# Fitting a helical minibinder to sirohydrochlorin ferrochelatase

How does a binder grip a surface that is mostly polar? This site on sirohydrochlorin ferrochelatase from Clostridia combines an amide-rich loop with helices bearing both positive and negative charges, and only a few hydrophobic side chains. Water already suits most of these groups, so a binder must compensate for the hydrogen bonds it displaces.

Target sequence: MDGVLILAHGSRRHETDRILRSLTQKVKDKTGEELIYSAYLQFSQQNLEVGVEYLIEKGASKIKVIPMFLFDGIHVTQDIPQELNMIMTKHPGIEIKMGKPLGDDDRIADIIKDRIHSLD

Starting binder, 93 residues: MNLEEVKAEYRRMIEAMPRKFEEAVREYRRMRREGREQEAYNMLSRRLRRLPVKMLDFLERNGFVPEDIPELWDEVNALYFELKARVEELARQ

Folding the sequences together gives this model.
């Protein structure tokens, strides 16, 4: 079974949790993915490795990790890939792939456009 | 379960975490004395990670999310990081 993990930076604010949960549900609705979950890099027990293990417990053998970040940084280019390799070593038979960050996408530009117009 | 029943069970799970963790620490030390250092660390680290996994699964099965129990979720989060620090300290010997 395939699993999807949406990975956010994290925050001490509970409002961030509500936003991520809402966005994750929207992604689930749009993709039809049966097994989709979320995790944080910082400030939460619901971290990357815990999120991956949660998906494995639910039956995932192939996991796609999608960083919910706009930009590449050292975490995205080095830290997360290294951690995912370590997790795969601990779980033989589990395949984990990391997607690109959100980055340069016309849909992001459209969102910014809408926000500019909302100030009119 | 309704939300009040879920909170009560979650409280019991939180109260049991330190005892269950100390049981794992005793096993860790036994394995270390047997020369199984890496295996002992892997076991203890896995036991720690399974706590939030089990608690998330419990909430989901009952139709709730962490945002439904924010004070209890914060308490578990603090305890998790406290126990994580103890795992790291034990590994340093």
């Amino acid at each position: 079974m395939d699993g999807v993990l949406i990975l956010a930076h994290g925050s001490r604010r509970h409002e961030t949790d509500r936003i991520l949960r809402s966005l994750t549900q929207k992604v689930k609705d749009k993709t039809g993915e049966e097994l989709i979950y979320s995790a944080y890099l910082q400030f939460s027990q619901q971290n990357l490795e815990v999120g991956v293990e949660y998906l494995i417990e639910k039956g995932a053998s192939k996991i796609k990790v999608i960083p919910m970040f706009l930009f590449d940084g050292i975490h995205v280019t080095q830290d997360i890939p290294q951690e995912l390799n370590m997790i795969m070593t601990k779980h033989p038979g589990i395949e984990i792939k990391m997607g690109k960050p959100l980055g340069d996408d016309d849909r992001i530009a459209d969102i910014i456009k809408d926000r500019i117009h909302s100030l009119d | 379960m309704n939300l009040e029943e879920v909170k009560a069970e979650y409280r019991r799970m939180i109260e049991a975490m330190p005892r269950k963790f100390e049981e794992a620490v005793r096993e860790y030390r036994r394995m270390r004395r047997e020369g199984r250092e890496q295996e002992a660390y892997n076991m203890l680290s896995r036991r720690l990670r399974r706590l939030p996994v089990k608690m998330l699964d419990f909430l989901e099965r009952n139709g709730f999310v962490p945002e439904d129990i924010p004070e209890l979720w914060d308490e578990v989060n603090a305890l998790y990081f406290e126990l994580k620090a103890r795992v790291e300290e034990l590994a340093r010997q």

All structures here, and the effect of every substitution, are inferred by computation rather than measured. Each step modifies the best design so far, and substitutions are always in the binder.

## Step 1

What happens when Arg49 goes to Glu and Glu60 to Gln, both in the binder's second helix?

Prediction: The modelled interaction is about the same, so the starting design stays. Position 49 gives up salt bridges to target Glu49 and Glu53 and now carries a like charge near the former, but gains a hydrogen bond to target Asn47. Position 60 moves its hydrogen bond from target Tyr54 to Lys58. Gains and losses may cancel.

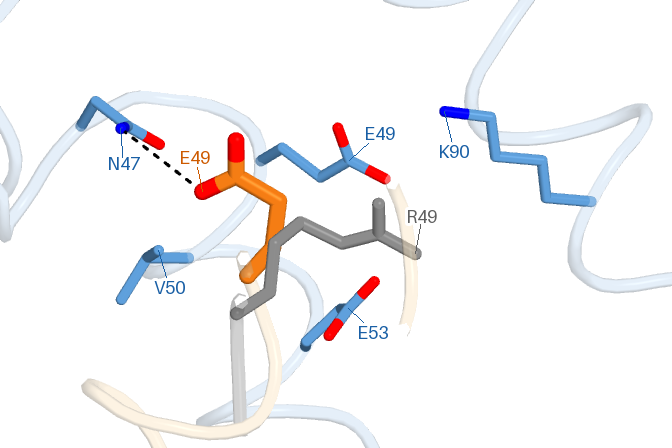
Arg49 to Glu, with the old side chain gray, the new one orange, and target Asn47, Glu49, Val50, Glu53 and Lys90 blue. Throughout, dashed lines are the polar contacts of just the one model drawn; a bond that most other predictions lack is treated as absent in the text.

## Step 2

How does Glu60 to Leu fare alongside Trp73 to Tyr and Val76 to Ser in the third helix?

Prediction: It comes out roughly level and is not kept. Leu60 cannot hydrogen-bond to target Tyr54 and only grazes that ring and Tyr37. Tyr73 lies against target Gln45 as tryptophan does, while Ser76 forms a hydrogen bond to it. A level result can hide opposing effects.

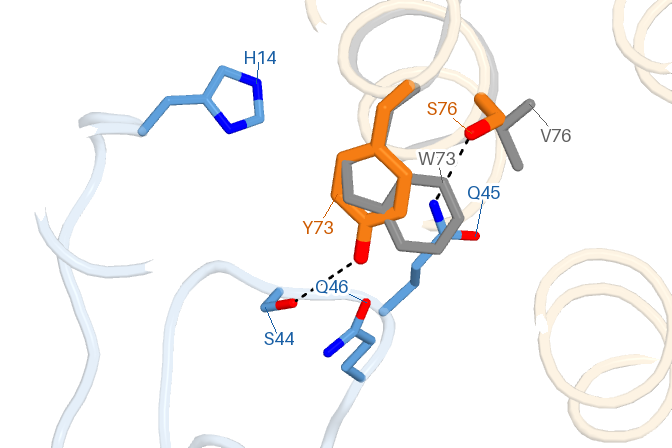
Trp73 to Tyr and Val76 to Ser, beside target His14, Ser44, Gln45 and Gln46.

## Step 3

What does Val76 to Ser do alone?

Prediction: The modelled interaction gets far stronger, and Ser76 is carried forward. Valine only rests against target Gln45, whereas serine hydrogen-bonds to it. Binder Asn77, Trp73 and Val53 also gain packing against target Gln45, Gln46 and Val50 respectively, although Glu60 loses its bond to target Tyr54. A small hydroxyl probably satisfies the glutamine while letting the helix sit close. By comparison, the other two substitutions in step 2 together appear to erase this gain.

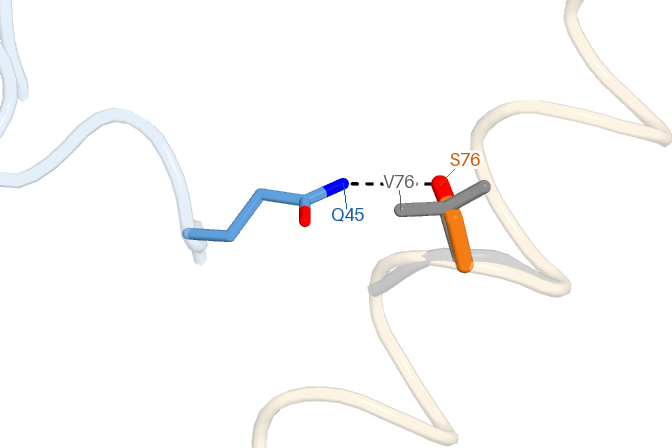
Val76 to Ser, beside target Gln45.

## Step 4

What follows from Arg50 to Met and Asp57 to Met in the second helix?

Prediction: The pair comes out ahead, and both are kept. Arg50 has a salt bridge to target Glu57; Asp57 has one to target Lys58 but also sits near the negative charge of that glutamate. In their place, Met50 packs against target Glu53 and Glu57, and Met57 against target Tyr54 and Glu57. Binder Arg46 gains a salt bridge to target Glu53. Added packing and less repulsion plausibly outweigh the lost bridges, though neither methionine can be credited alone.

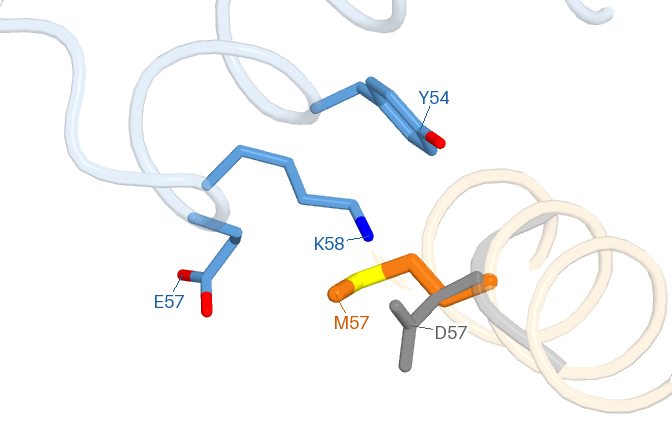
Asp57 to Met, with target Tyr54, Glu57 and Lys58.

## Step 5

What is the effect of enlarging two second-helix residues, Val53 to Ile and Leu56 to Phe?

Prediction: The modelled interaction gets weaker, and both are dropped. Ile53 adds contact with target Tyr54, and Phe56 with target Gln45 and Val50. However, binder Met50, Pro52 and Trp73 lose their respective contacts with target Glu53, Val50 and Gln46. The extra bulk may hold these residues away from the surface.

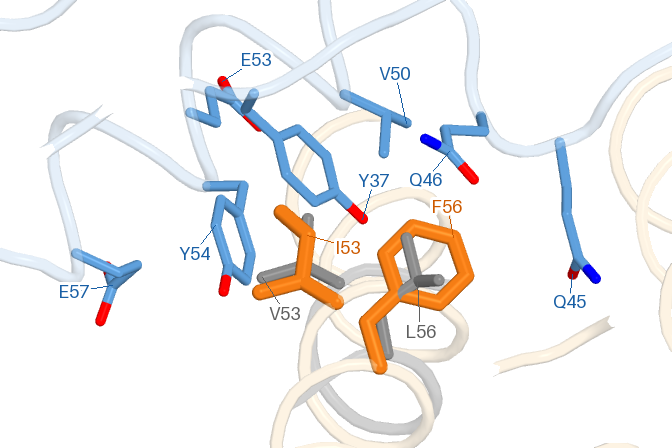
Leu56 to Phe and Val53 to Ile, among target residues including Gln45, Gln46, Val50 and Tyr54.

## Step 6

How does the design respond to Ser76 to Asn and Phe81 to Gly in the third helix?

Prediction: It falls far behind, so neither stays. Asn76 still hydrogen-bonds to target Gln45, but Gly81 loses the ring's packing against target Phe43 and Ser44. Glycine also tends to destabilize helices. Position 81 is the likelier cause, although the larger residue at 76 may contribute.

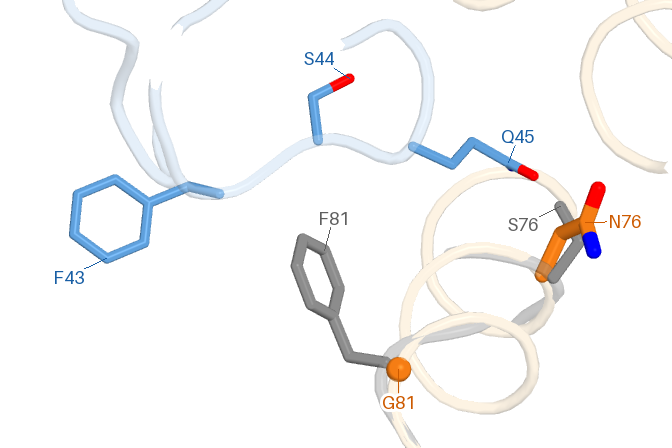
Phe81 to Gly and Ser76 to Asn, with target Phe43, Ser44 and Gln45.

## Step 7

What does Arg49 to Pro do in the second helix?

Prediction: Little changes in the computed ranking, and Arg49 stays. Proline touches target Glu49, Val50 and Glu53, losing arginine's salt bridges but also its repulsion with target Lys90. Binder Ser45 gains a hydrogen bond to that lysine. As in step 1, the arginine seems to offer little net benefit.

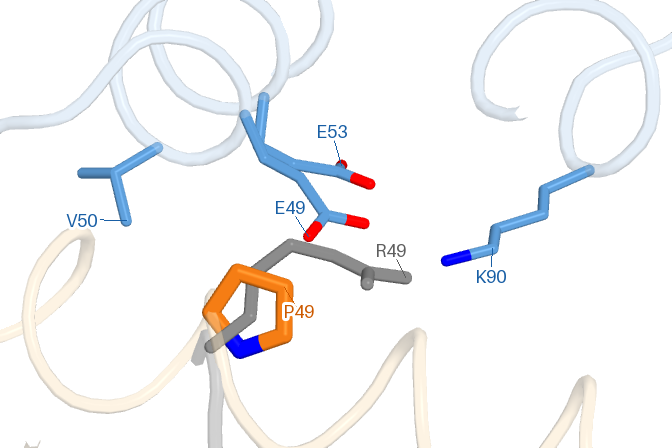
Arg49 to Pro, with target Glu49, Val50, Glu53 and Lys90.

## Step 8

What comes of Asn77 to Asp, Phe81 to Leu and Ala85 to Asp, all in the third helix?

Prediction: The modelled interaction gets far weaker, and the set is discarded. Asn77 hydrogen-bonds to the backbone of target Phe43 and Gln45. Aspartate, which lacks the amide's hydrogen donor, keeps only the Gln45 bond. Leu81 loses the contacts with target Phe43 and Ser44, and position 85 has no lasting contact either way. A looser hold around target Phe43 is the probable explanation.

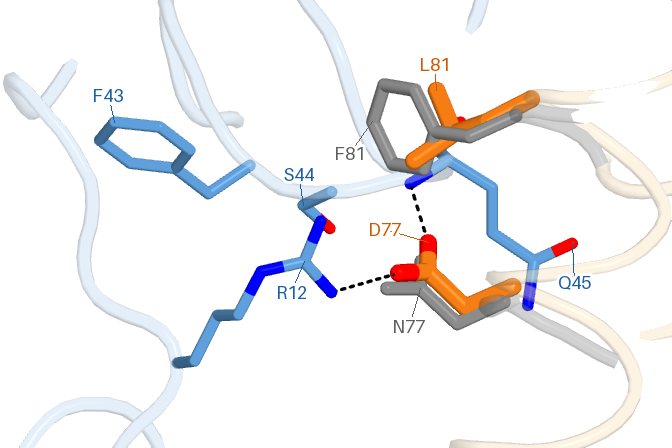
Asn77 to Asp and Phe81 to Leu, with target Arg12, Phe43, Ser44 and Gln45.

## Step 9

How does Pro52 to Ala, in the second helix, compare?

Prediction: Alanine comes out behind, so proline remains. The proline ring touches target Gln45 and Val50, while alanine reaches only Val50. Binder Leu56 also loses contact with target Tyr54. Alanine usually suits a helix better, but here the ring's shape, or its effect on the helix, seems to matter more.

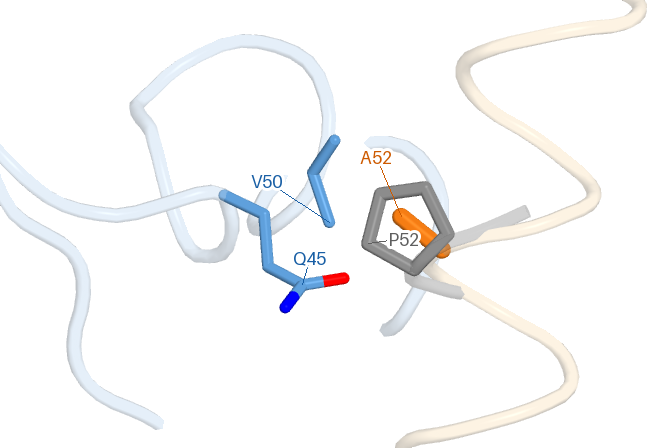
Pro52 to Ala, beside target Gln45 and Val50.

## Step 10

What if Pro52 to Ala is paired with Val65 to Asp, in the loop after the second helix?

Prediction: The modelled interaction is weaker than in the best design so far, and neither is kept. Asp65 adds a salt bridge to target Arg21, which valine merely touches, but Ala52 again misses target Gln45. Binder Glu67 also loses packing against target Asp17 and Arg18. The new bridge apparently cannot cover these losses.

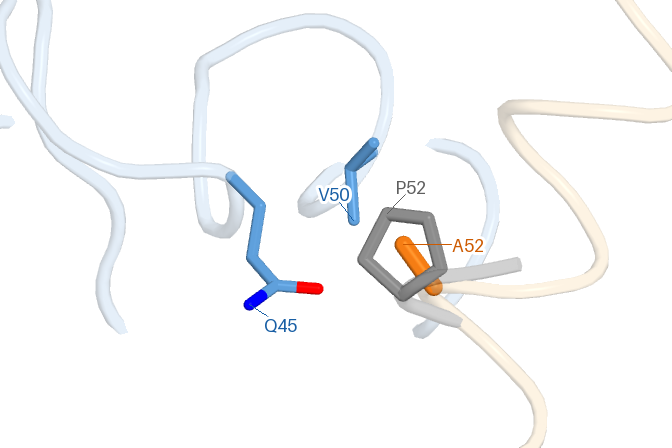
The Pro52 to Ala substitution of this pair, with target Gln45 and Val50.

## Step 11

What do Glu67 to Asp in that loop and Trp73 to Tyr do together?

Prediction: They come out behind and are set aside. Asp67 keeps the salt bridge to target Arg21, but loses the hydrogen bond to the backbone of target Arg18 and puts its charge near target Asp17. Tyr73 retains contact with target Gln45 but not Gln46. Both smaller side chains may lack the necessary reach.

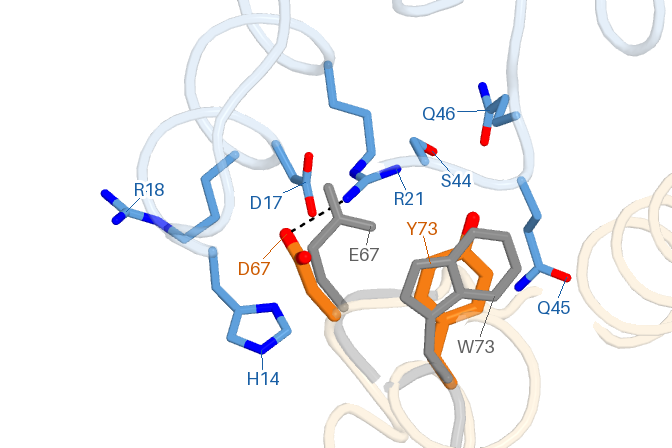
Glu67 to Asp and Trp73 to Tyr, with target residues including Asp17, Arg18, Arg21, Gln45 and Gln46.

## Step 12

What results from combining Arg49 to Ala, Val65 to Asp and Phe81 to Trp?

Prediction: The modelled interaction gets stronger, and all three are carried forward. Trp81 preserves the packing against target Phe43 and Ser44 and adds a hydrogen bond to the Phe43 backbone, something a phenyl ring cannot supply. Asp65 forms its salt bridge to target Arg21. Ala49 sheds arginine's bridges and its repulsion with target Lys90, while binder Ser45 gains hydrogen bonds to target Glu49 and Lys90. Each substitution could help, but their shares cannot be separated.

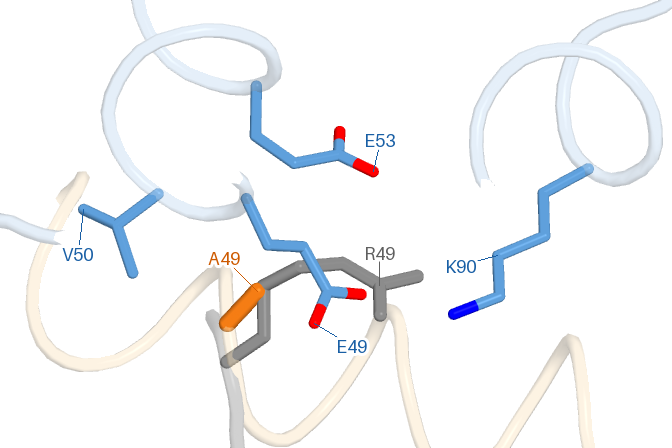
Arg49 to Ala, with target Glu49, Val50, Glu53 and Lys90.

## Step 13

How do Met57 to Leu, Trp73 to Tyr and the nearby Glu75 to Ala fare?

Prediction: This variant ranks behind and is not kept. Leu57 touches target Tyr54 and Lys58 but loses methionine's contact with target Glu57, and Tyr73 again misses target Gln46. Position 75 has no stable partner on the target before or after. Reduced packing is a reasonable explanation.

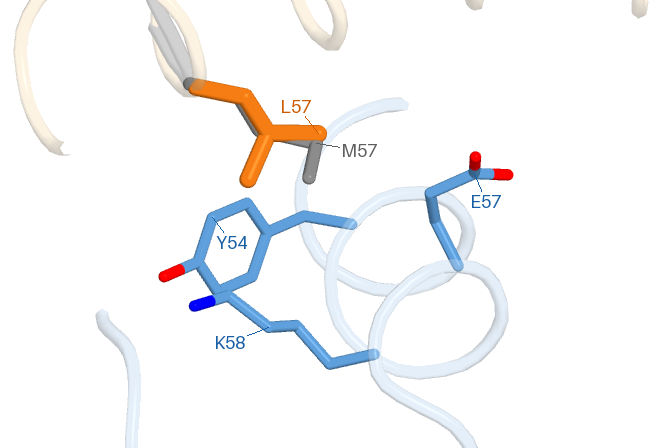
Met57 to Leu, with target Tyr54, Glu57 and Lys58.

## Step 14

What happens with Val53 to Arg in the second helix?

Prediction: The modelled interaction becomes much weaker, so valine stays. Arginine keeps contact with target Glu53 and Tyr54 and gains a salt bridge to target Glu57, but leaves target Val50. Farther away, binder Trp81 loses its backbone hydrogen bond. A long, charged side chain probably fits poorly where valine meets a hydrophobic patch.

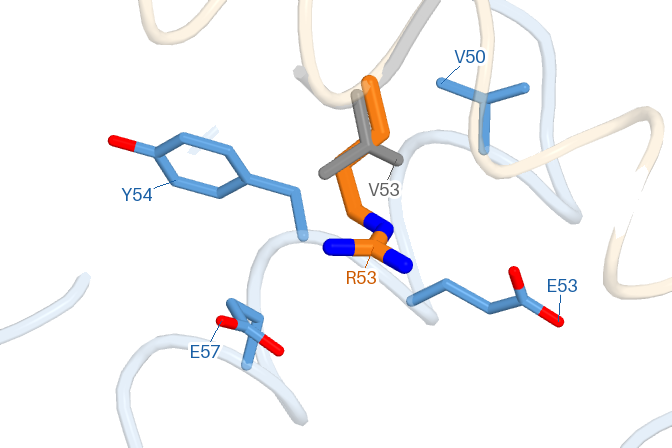
Val53 to Arg, with target Val50, Glu53, Tyr54 and Glu57.

## Step 15

What is the effect of Ser76 to Leu?

Prediction: Leucine lands far behind, and serine is retained. The side-chain hydrogen bond to target Gln45 gives way to simple packing, and binder Leu56 loses contact with target Gln46. A new bond from the Trp73 backbone to target Gln45 does not make up the difference. Together with step 3, this suggests that position 76 needs a small, polar side chain.

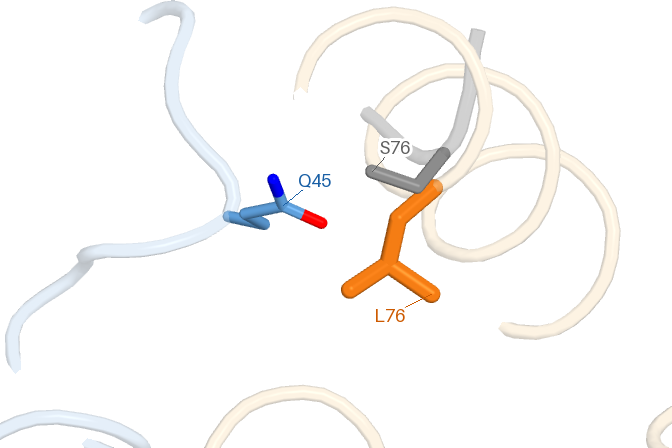
Ser76 to Leu, beside target Gln45.

## Step 16

What follows from Tyr10 to Ser in the first helix and Asn77 to Leu in the third?

Prediction: The modelled interaction weakens, and both are dropped. Tyr10 only brushes target Gln45, so serine gives up little direct contact. Leu77 still lies against target Ser44 and Gln45 but cannot make asparagine's hydrogen bonds to the target backbone, and binder Trp81 loses its own. These bonds are the likelier cause, though an effect of Ser10 on the fold is possible.

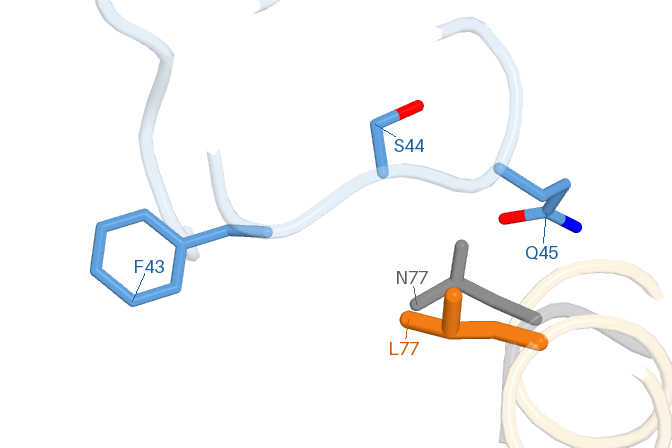
Asn77 to Leu, with target Phe43, Ser44 and Gln45.

## Step 17

How do Asn42 to Glu and Glu60 to Phe, both in the second helix, compare?

Prediction: They come out far behind, and neither stays. Position 42 touches target Lys90 either way. Phe60 lies against target Tyr37 and Tyr54, at the cost of a hydrogen bond to Tyr54 and a salt bridge to target Lys58. Binder Leu56 loses target Gln46, and Trp81 its backbone bond. Since the variant with uncharged Gln60 holds level in step 1, bulk or lost polarity may matter more than charge, though Glu42 could contribute.

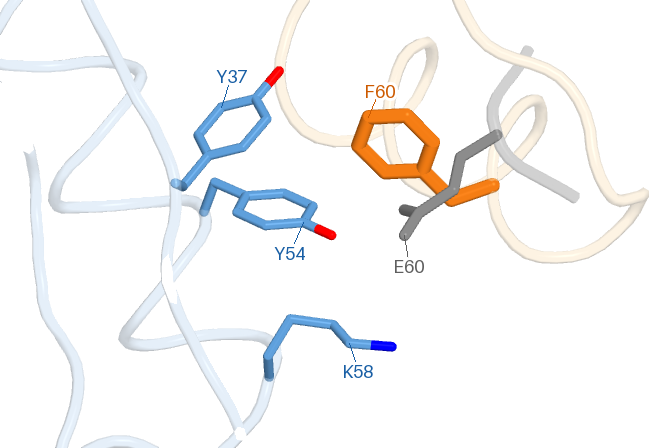
Glu60 to Phe, with target Tyr37, Tyr54 and Lys58.

## Step 18

What do Met57 to Leu, Glu67 to Asp and Trp73 to Tyr give in combination?

Prediction: The modelled interaction gets weaker, leaving the best design so far unchanged. Leu57 loses target Glu57, Asp67 loses the backbone bond to target Arg18 and sits near target Asp17, and Tyr73 loses target Gln46. This repeats the patterns of steps 11 and 13, but all three variants contain Tyr73, so the individual costs remain unresolved.

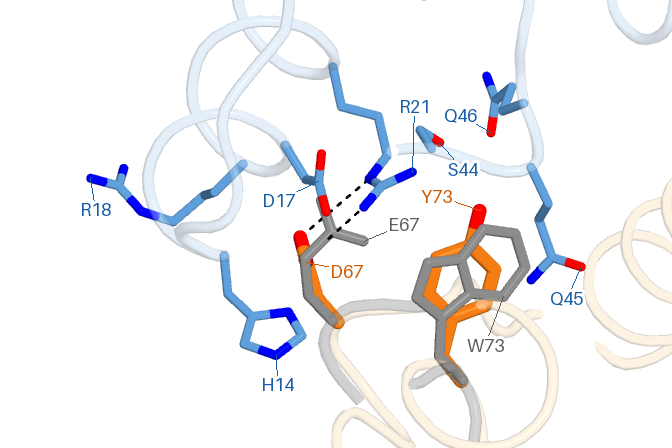
Glu67 to Asp and Trp73 to Tyr, near target residues including Asp17, Arg18, Arg21 and Gln46.

## What this target wants

The best design overall comes from step 12 and is far ahead of the start in the prediction. It carries Arg49 to Ala, Arg50 to Met, Asp57 to Met, Val65 to Asp, Val76 to Ser and Phe81 to Trp.

Final sequence: MNLEEVKAEYRRMIEAMPRKFEEAVREYRRMRREGREQEAYNMLSRRLAMLPVKMLMFLERNGFDPEDIPELWDESNALYWELKARVEELARQ

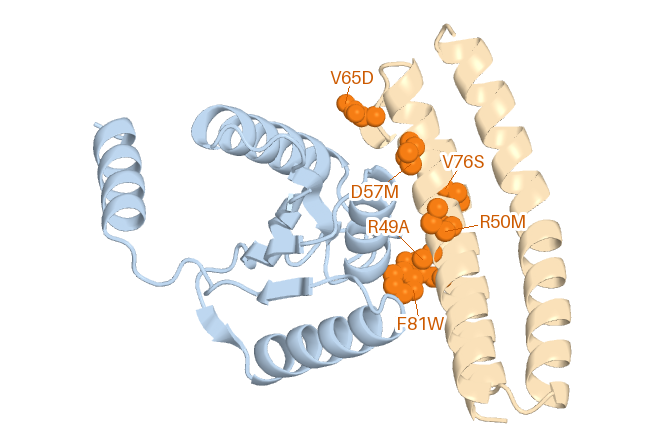
The whole final complex, with the target pale blue, the binder pale orange, and side chains that differ from the start as orange spheres.

The predictions favor a third helix that closely complements the target loop from Phe43 to Asn47. Serine at binder position 76, bonding to target Gln45, has the clearest support. Combined substitutions also point to asparagine at 77 for backbone hydrogen bonds, a large aromatic ring at 81 and tryptophan at 73.

On the binder's second helix, they favor proline at 52, compact hydrophobic residues at 53 and 56, the methionine pair at 50 and 57, and probably a polar residue at 60. Position 49 seems permissive. In the binder's loop, the best design offers target Arg21 two acids: Asp65, whose own benefit is uncertain, and Glu67, which also reaches the target backbone.

The predictions disfavor hydrophobic residues at binder position 76, arginine at 53 and alanine at 52, along with variants that remove the amide at 77 or the ring at 81, or put phenylalanine at 56 or 60. A new salt bridge or added bulk seems a poor trade when it disturbs the fit against the target's loop.